BFN domain-containing protein (Trueperaceae): questions and answers on a designed minibinder

The target is a BFN domain-containing protein from Trueperaceae, and the sequence shown may be only one domain of it.

Target sequence: MIAASLEDIAVAGDGNQFLALLKTDAGSILPIFIDAFQAISISAGRSGDDPGRPMTHDLILSMIELFGAKIDRIEITDIVEGVYFAMLVIERQGVNFEIDARPSDALAVAVRSQAPILIAEHVVEQNALVDDYGGNAFEA

Starting binder sequence: SNVDHLKTKDPRKILAVLAMEYVLEVKNGKISKAEALRRFRADIRKYAPGASEAKIEKLLRQLDRLLN

Predicted starting complex, target first:
Amino acid sequence: MIAASLEDIAVAGDGNQFLALLKTDAGSILPIFIDAFQAISISAGRSGDDPGRPMTHDLILSMIELFGAKIDRIEITDIVEGVYFAMLVIERQGVNFEIDARPSDALAVAVRSQAPILIAEHVVEQNALVDDYGGNAFEA
Amino acid sequence: SNVDHLKTKDPRKILAVLAMEYVLEVKNGKISKAEALRRFRADIRKYAPGASEAKIEKLLRQLDRLLN
Repeated sequence: MIAASLEDIAVAGDGNQFLALLKTDAGSILPIFIDAFQAISISAGRSGDDPGRPMTHDLILSMIELFGAKIDRIEITDIVEGVYFAMLVIERQGVNFEIDARPSDALAVAVRSQAPILIAEHVVEQNALVDDYGGNAFEA
Repeated sequence: SNVDHLKTKDPRKILAVLAMEYVLEVKNGKISKAEALRRFRADIRKYAPGASEAKIEKLLRQLDRLLN
């Protein structure tokens, strides 16, 4: 697993498509297509602005916290035919629970909880892009 | 044009967005795979002018994989 952060959200496809740009510790960029509504939720969670009412992802975290749990991490685990797979890892009383999630939902939760974002090595190696002005981030 | 909406000068972000634009255009039948790779080579030279030829070829192989 490779550690990453949400570097930015970008617009593509003449304004009709959105990209979550994940920056790995190795310095590569993994772009993931996300929906506009999820881009709004992720952006709101990043800024910390109070919208006056909880968004869906705020409610999810409140429920997790009510049950005495926390987000341990999220994982981007695979890509199959252009579709990314994610895992939400929740910890309660020293036990981990794994929940299949869309990357957009996992990211929306991660930005609110400041949970670590990890990406499977094969996903990075096959799909991440590297700007190599002198770095060796993706060179193996 | 599409990169003007990016509030960044980071060539890694710019090239990542451009690569995904080409993926969309190829999937939608607007350009060929060969045309996408040719355009991306030019973009790498424009936005990452210090990149070695070996690094340019590595980035092109990554786009080629995404186009398959």

Every structure here, and every gain, loss or neutral result, is a computational estimate and not a laboratory measurement.

Problem: Arg65 sits in helix 3 of the binder. Is any binding benefit predicted from R65Q?

Solution: No benefit and no harm is predicted, so the current lead stays as it is. Arg65 makes only slight contact with the target's Glu125 and Gln126, and Gln65 keeps just a light touch on Gln126. The edit removes a positive charge near an acidic target residue, but a contact this loose probably has little to lose.

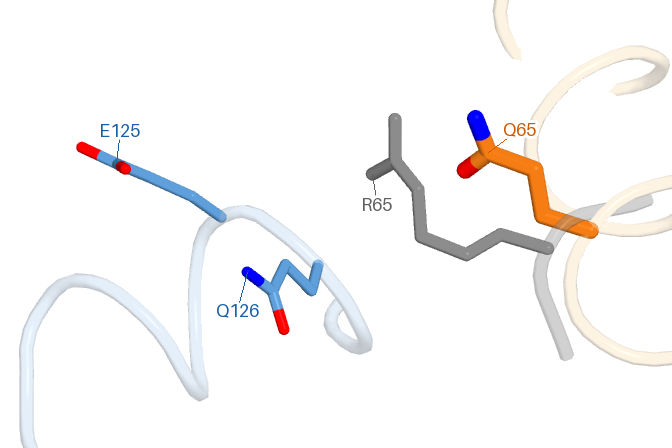
Close-up of R65Q, with the old binder side chain in gray, the new one in orange and the target's Glu125 and Gln126 in blue. Dashes in these pictures mark polar contacts in a single prediction; the discussion ignores those that don't recur across predictions.

Problem: Pro49 lies in the binder loop that leads into helix 3. Would P49G hurt how this binder sticks to the target?

Solution: No, likely no real effect is predicted, and the current lead keeps Pro49. Neither the proline nor the glycine holds a lasting contact with the target. Elsewhere, the binder's Val17 loses its contact with the target's Leu21 in this mutant. The simplest inference is that a side chain that isn't touching the target has little direct influence on binding.

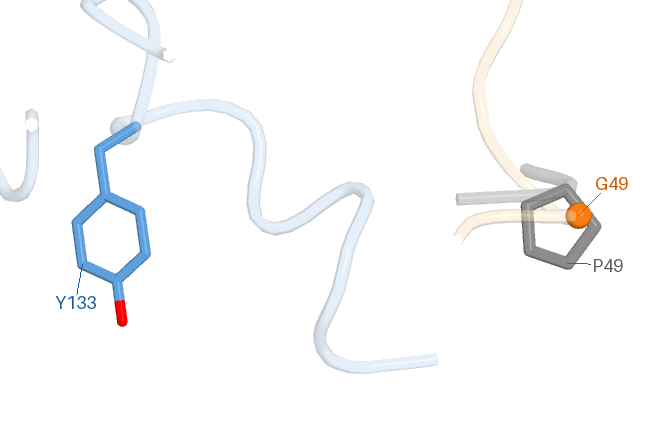
Close-up of P49G, with the target's Tyr133 drawn.

Problem: Two edits come together here, one at Pro11 in helix 1 of the binder and one at Gly50 in the loop before helix 3. Does P11N/G50I leave binding intact?

Solution: Yes, the prediction is essentially untouched, and neither edit is carried forward. Pro11 only grazes the target's Tyr133, whereas Asn11 rests against Phe138. Gly50 has no lasting contact, whereas Ile50 reaches Ala137. The binder's Leu15 also meets Phe138, and the Arg65 side chain hydrogen-bonds to the backbone of Gln126, while Val17 loses Leu21. The new contacts may be offset by losses, but the pair can't be separated, so neither edit can be judged alone.

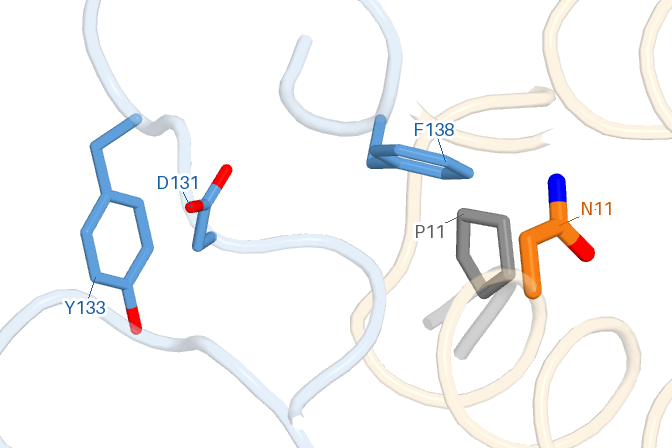
Close-up of P11N, from the mutant that also carries G50I, with the target's Asp131, Tyr133 and Phe138 drawn.

Problem: Leu59 is in helix 3 of the binder. Could you kindly advise me whether L59I weakens or strengthens the grip of this binder on the target?

Solution: It is predicted to strengthen it, and L59I joins the current lead. Leu59 sits against the target's Val130. Ile59 touches Val130 more lightly but also reaches Tyr133 and Phe138, and the binder's Leu15 now meets Val130 as well. In exchange, Gln62 gives up a side-chain hydrogen bond to the backbone of Ala128. Both side chains are nonpolar, so the gain may come from the different shape of isoleucine, which spreads its contact over more of this greasy patch.

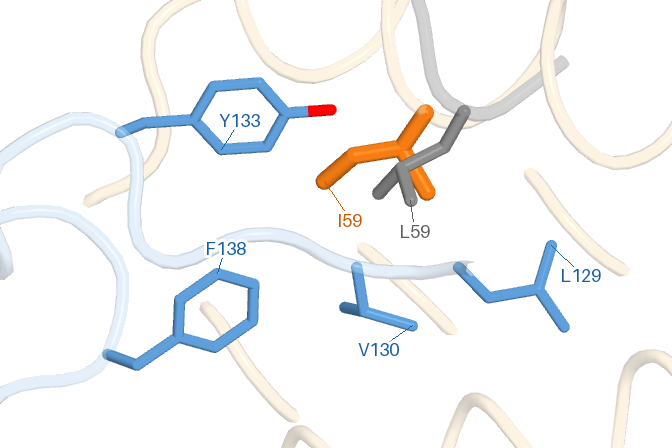
Close-up of L59I, with the target's Leu129, Val130, Tyr133 and Phe138 drawn.

Problem: Glu21 is in helix 1 of the binder. Is there any predicted binding benefit from E21D?

Solution: Yes, a benefit is predicted, and E21D joins the current lead. Glu21 rests on the target's Ala12 and hydrogen-bonds through its side chain to the backbone of Gly13. Asp21 keeps that hydrogen bond and drops the Ala12 contact. Nearby, the binder's Asn2 takes up Val11, Ala12 and the backbone of Gly13, while His5 lets go of Val11 and Lys13 loses its salt bridge with Asp8. A plausible reading is that the shorter acid keeps the useful bond and leaves room for Asn2.

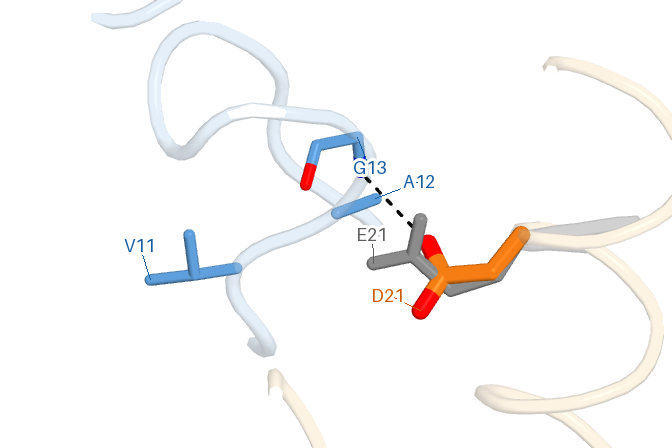
Close-up of E21D, with the target's Val11, Ala12 and Gly13 drawn.

Problem: Leu66 is near the end of helix 3 in the binder. Would L66F hurt how this binder sticks to the target?

Solution: Yes, it's predicted to hurt, so Leu66 stays in the current lead. Leu66 sits against the target's Leu129. Phe66 holds on to Leu129 and adds Pro31 and Asn127, and elsewhere Lys13 regains its salt bridge with Asp8, though Lys55 loses Tyr133. The contact list looks richer, so it doesn't explain the loss. The larger aromatic ring may simply be a poorer fit here.

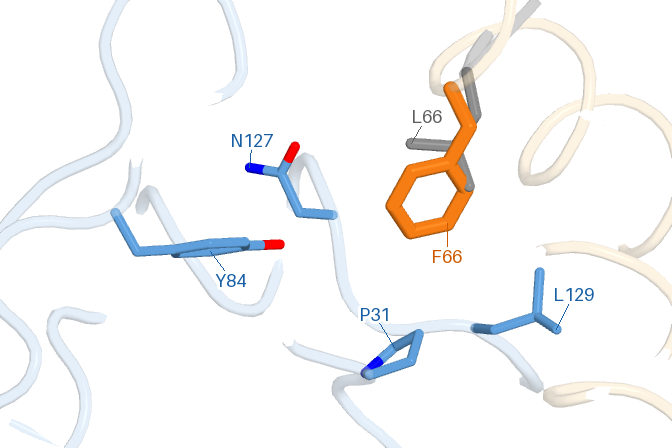
Close-up of L66F, with the target's Pro31, Tyr84, Asn127 and Leu129 drawn.

Problem: Arg12 is in helix 1 of the binder. Does R12M leave binding intact?

Solution: No, it is predicted to impair binding by a wide margin, and the current lead keeps Arg12. The arginine forms a salt bridge with the target's Asp132, hydrogen-bonds through its side chain to the backbone of Gly27, and lies along Ile29, Val130 and Phe138. It does all this despite having the positively charged Lys23 nearby. Met12 touches Leu129, Val130 and Asp131, but it has no charge with which to pair with Asp132. Losing those polar bonds is the likeliest cause, even though the binder's Asp10 and Lys13 gain salt bridges with Lys23 and Asp8.

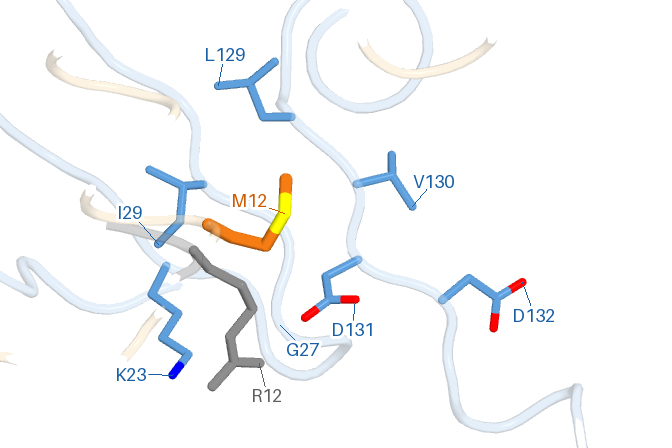
Close-up of R12M, with the target's Lys23, Gly27, Ile29, Leu129, Val130, Asp131 and Asp132 drawn.

Problem: The same helix 1 position can take a different nonpolar residue. Could you kindly advise me whether R12L weakens or strengthens the grip of this binder on the target?

Solution: It is predicted to weaken it, though less severely than methionine does, and Arg12 stays. Leu12 nestles among the target's Ser28, Ile29, Leu129, Val130 and Asp131, a broad set of neighbors. What it lacks is the salt bridge with Asp132 and the hydrogen bond to the backbone of Gly27. As with methionine, nonpolar contact doesn't seem to make up for the missing charge.

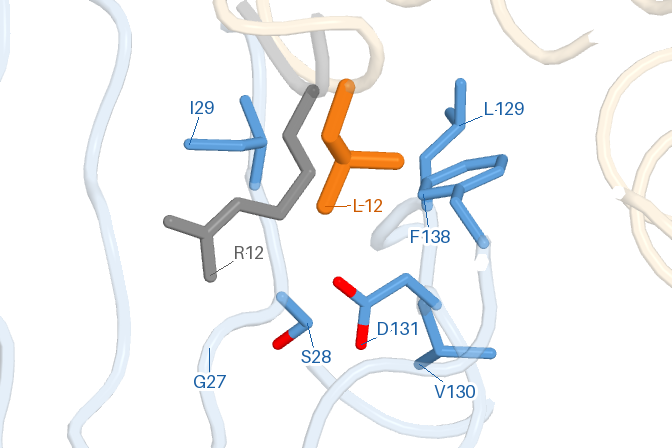
Close-up of R12L, with the target's Gly27, Ser28, Ile29, Leu129, Val130, Asp131 and Phe138 drawn.

Problem: Back at Leu66 in helix 3 of the binder, the side chain can be trimmed. Is any binding benefit predicted from L66A?

Solution: None. It's a predicted liability, and Leu66 remains in the current lead. The leucine's contact with the target's Leu129 disappears, and Ala66 holds nothing lasting in its place. Some neighbors adjust: Lys13 pairs with Asp8, Arg65 settles on Gln126, and the side chain of Gln62 bonds to the backbone of Ala128 but no longer to that of Val130. Alanine is probably too small to fill the space beside Leu129.

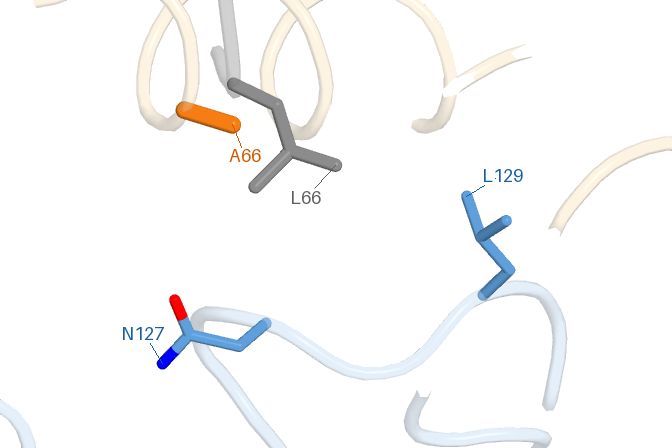
Close-up of L66A, with the target's Asn127 and Leu129 drawn.

Problem: Two lysines of the binder are replaced together, Lys13 in helix 1 and Lys58 in helix 3. Would K13I/K58Q hurt how this binder sticks to the target?

Solution: No, it should help, according to the prediction, and both edits join the current lead. Lys13 forms a salt bridge with the target's Glu7 and also touches Leu21. Ile13 gives up the charge pairing but stays against Glu7 and Leu21 and adds Ile29. Lys58 has a salt bridge with Asp131 and a contact with Tyr133, while Gln58 hydrogen-bonds to Asp131. The binder's Asp10 also gains a salt bridge with Lys23. A nonpolar residue may suit the Leu21 and Ile29 surface, but the pair shares the credit.

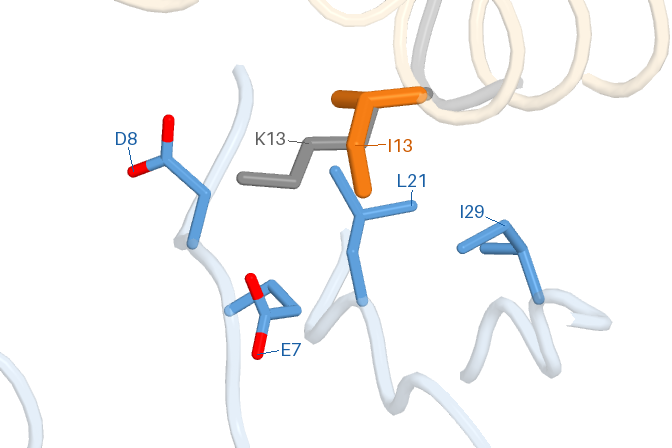
Close-up of K13I, from the mutant that also carries K58Q, with the target's Glu7, Asp8, Leu21 and Ile29 drawn.

Problem: Val17 is in helix 1 of the binder. Does V17L leave binding intact?

Solution: No, it is predicted to impair binding badly, so Val17 stays. Val17 rests on the target's Leu21, and Leu17 keeps that contact and adds Ala10. The binder's Asn2 loses Ala12, while the backbone of Gly50 gains a hydrogen bond with the backbone of Ala137. These small changes don't account for so large a drop. Leucine is bulkier than valine, so crowding is possible, but that is a guess.

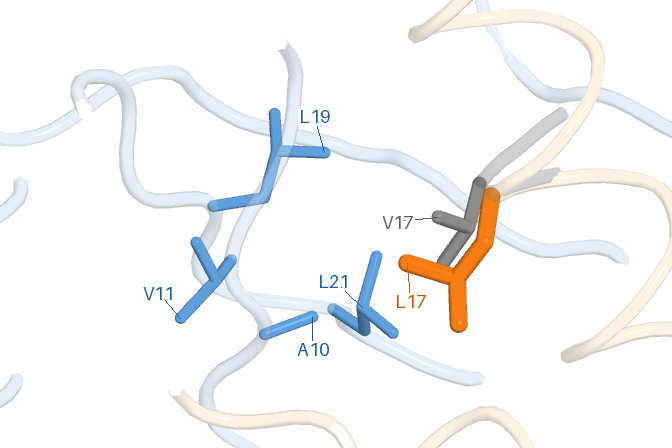
Close-up of V17L, with the target's Ala10, Val11, Leu19 and Leu21 drawn.

Problem: Lys55 is in helix 3 of the binder. Could you kindly advise me whether K55M weakens or strengthens the grip of this binder on the target?

Solution: It is predicted to strengthen it, and K55M joins the current lead. This is a surprise on paper, because Lys55 has both a salt bridge with the target's Asp131 and a side-chain hydrogen bond to that residue's backbone. Met55 has neither and lies against Asp132 instead. Meanwhile the binder's Arg12 gains contact with Gly27 and a hydrogen bond to the backbone of Val130. That may help, but the contacts at position 55 don't themselves explain the gain.

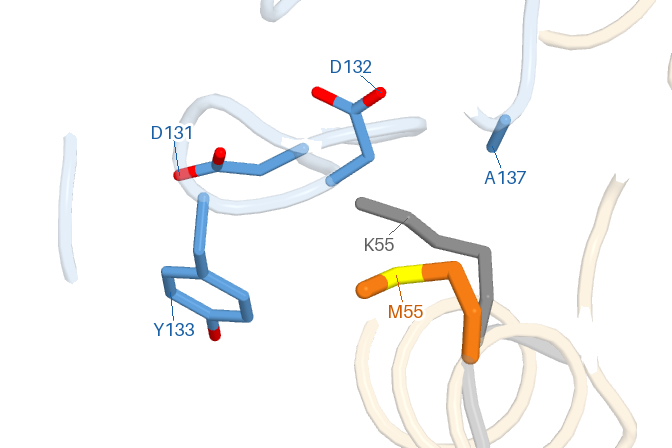
Close-up of K55M, with the target's Asp131, Asp132, Tyr133 and Ala137 drawn.

Problem: Gln58 in helix 3 of the binder can be turned back into the original lysine while the other edits stay. Is any binding benefit predicted from Q58K?

Solution: None. It's a predicted liability, and Gln58 stays in the current lead. Both side chains rest against the target's Tyr133, so the contacts offer no explanation. The result does suggest that glutamine is useful here in its own right, at least alongside Ile13 and Met55.

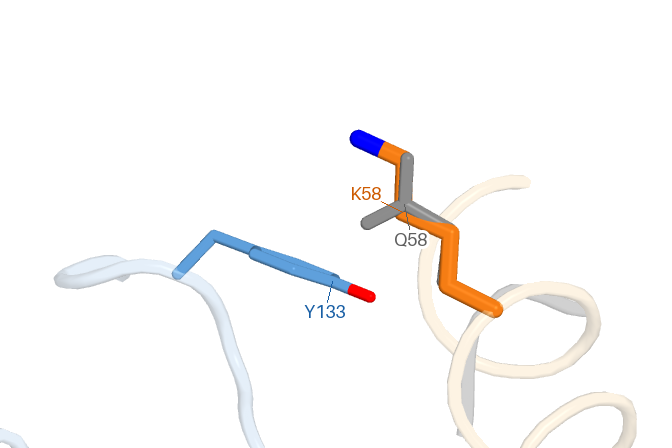
Close-up of Q58K, with the target's Tyr133 drawn.

Problem: Gln62 is in helix 3 of the binder. Would Q62K hurt how this binder sticks to the target?

Solution: Yes, it's predicted to hurt, and Gln62 stays. The glutamine touches the target's Leu129 and Asp131, and its side chain hydrogen-bonds to the backbones of Val130 and Asp131. Lys62 keeps Leu129 but bonds to the backbones of Glu125 and Ala128 instead. Two other contacts vanish: Leu6 with Ala10, and Arg12 with the backbone of Val130. Losing the polar bonds around Val130 and Asp131 probably costs more than the new ones return.

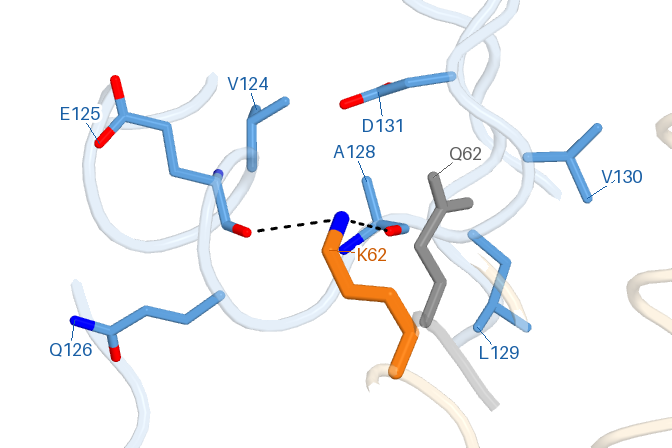
Close-up of Q62K, with the target's Val124, Glu125, Gln126, Ala128, Leu129, Val130 and Asp131 drawn.

Problem: Leu66 in helix 3 of the binder can also be swapped for a small polar residue. Does L66T leave binding intact?

Solution: No, it is predicted to impair binding severely, and Leu66 stays. The model doesn't settle on a trustworthy placement for this mutant, so there are no new contacts to compare. What is at stake is the leucine's contact with the target's Leu129. Threonine is smaller and partly polar, so it is probably a poor substitute beside that nonpolar residue.

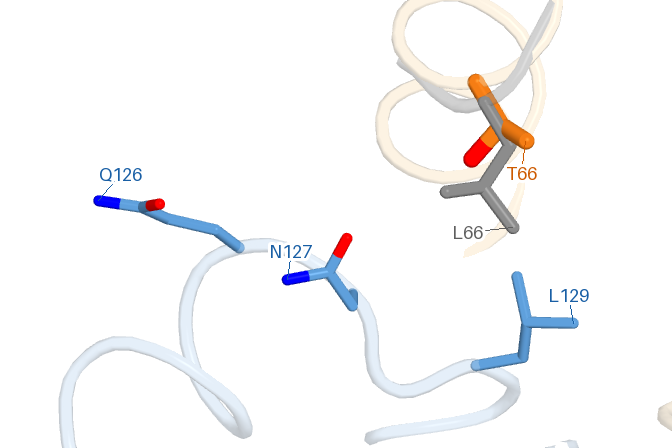
L66T laid onto the earlier design's pose, with the target's Gln126, Asn127 and Leu129 drawn.

Problem: Gln58 in helix 3 of the binder can be given an aromatic ring. Could you kindly advise me whether Q58F weakens or strengthens the grip of this binder on the target?

Solution: It is predicted to weaken it, so Gln58 stays. Phe58 sits against the target's Tyr133, just as Gln58 does. An aromatic residue facing a tyrosine might sound attractive, yet the prediction doesn't reward it, and the contacts don't show why.

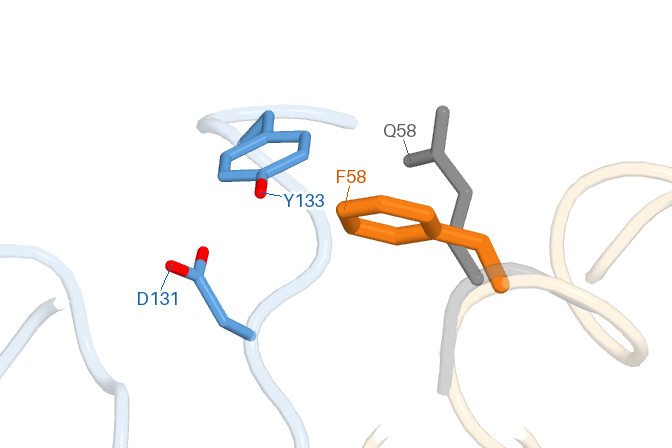
Close-up of Q58F, with the target's Asp131 and Tyr133 drawn.

The best design overall is therefore the lead that carries L59I, E21D, K13I, K58Q and K55M, and it is predicted to be far better than the starting binder.

Final binder sequence: SNVDHLKTKDPRIILAVLAMDYVLEVKNGKISKAEALRRFRADIRKYAPGASEAMIEQILRQLDRLLN

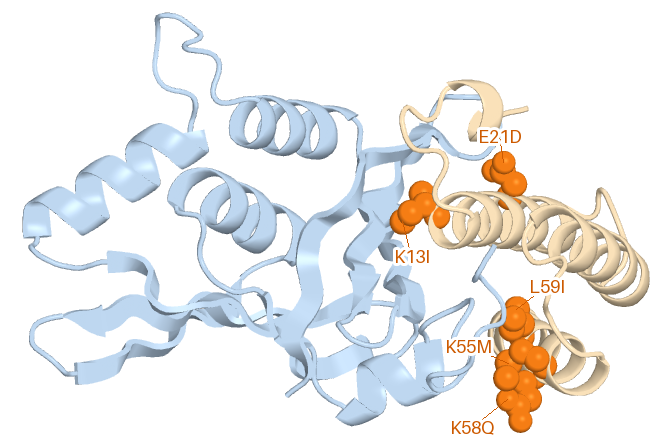
The whole final complex, with the target in pale blue, the binder in pale orange and the side chains that differ from the start shown as orange spheres.

Problem: What does this target want from a binder?

Solution: The predictions favor two binder helices that mix nonpolar contacts with a few well-placed polar ones. In helix 1, position 12 wants arginine, which can reach Asp132 and the backbone of Gly27; both nonpolar replacements lose ground. Position 17 wants valine, and the larger leucine is heavily penalized. Position 21 favors a short acid, aspartate over glutamate, bonded to the backbone of Gly13. Position 13 appears to accept isoleucine against Leu21 and Ile29, though it was only tried together with K58Q.

In helix 3, position 66 wants leucine against Leu129, since phenylalanine, alanine and threonine all do worse. Position 59 favors isoleucine near Val130 and Phe138. Positions 58 and 62 favor glutamine, and lysine is worse at both despite the acidic residues nearby. Position 55 favors methionine over lysine, for reasons the contacts leave open.

So the things to avoid are losing the charge at position 12, changing the size of the side chain at 66, enlarging the one at 17, and assuming that more lysines will suit the target's Asp131 and Asp132. Positions 49 and 65 look tolerant of the single changes tried, and little can be said about 11 and 50 separately.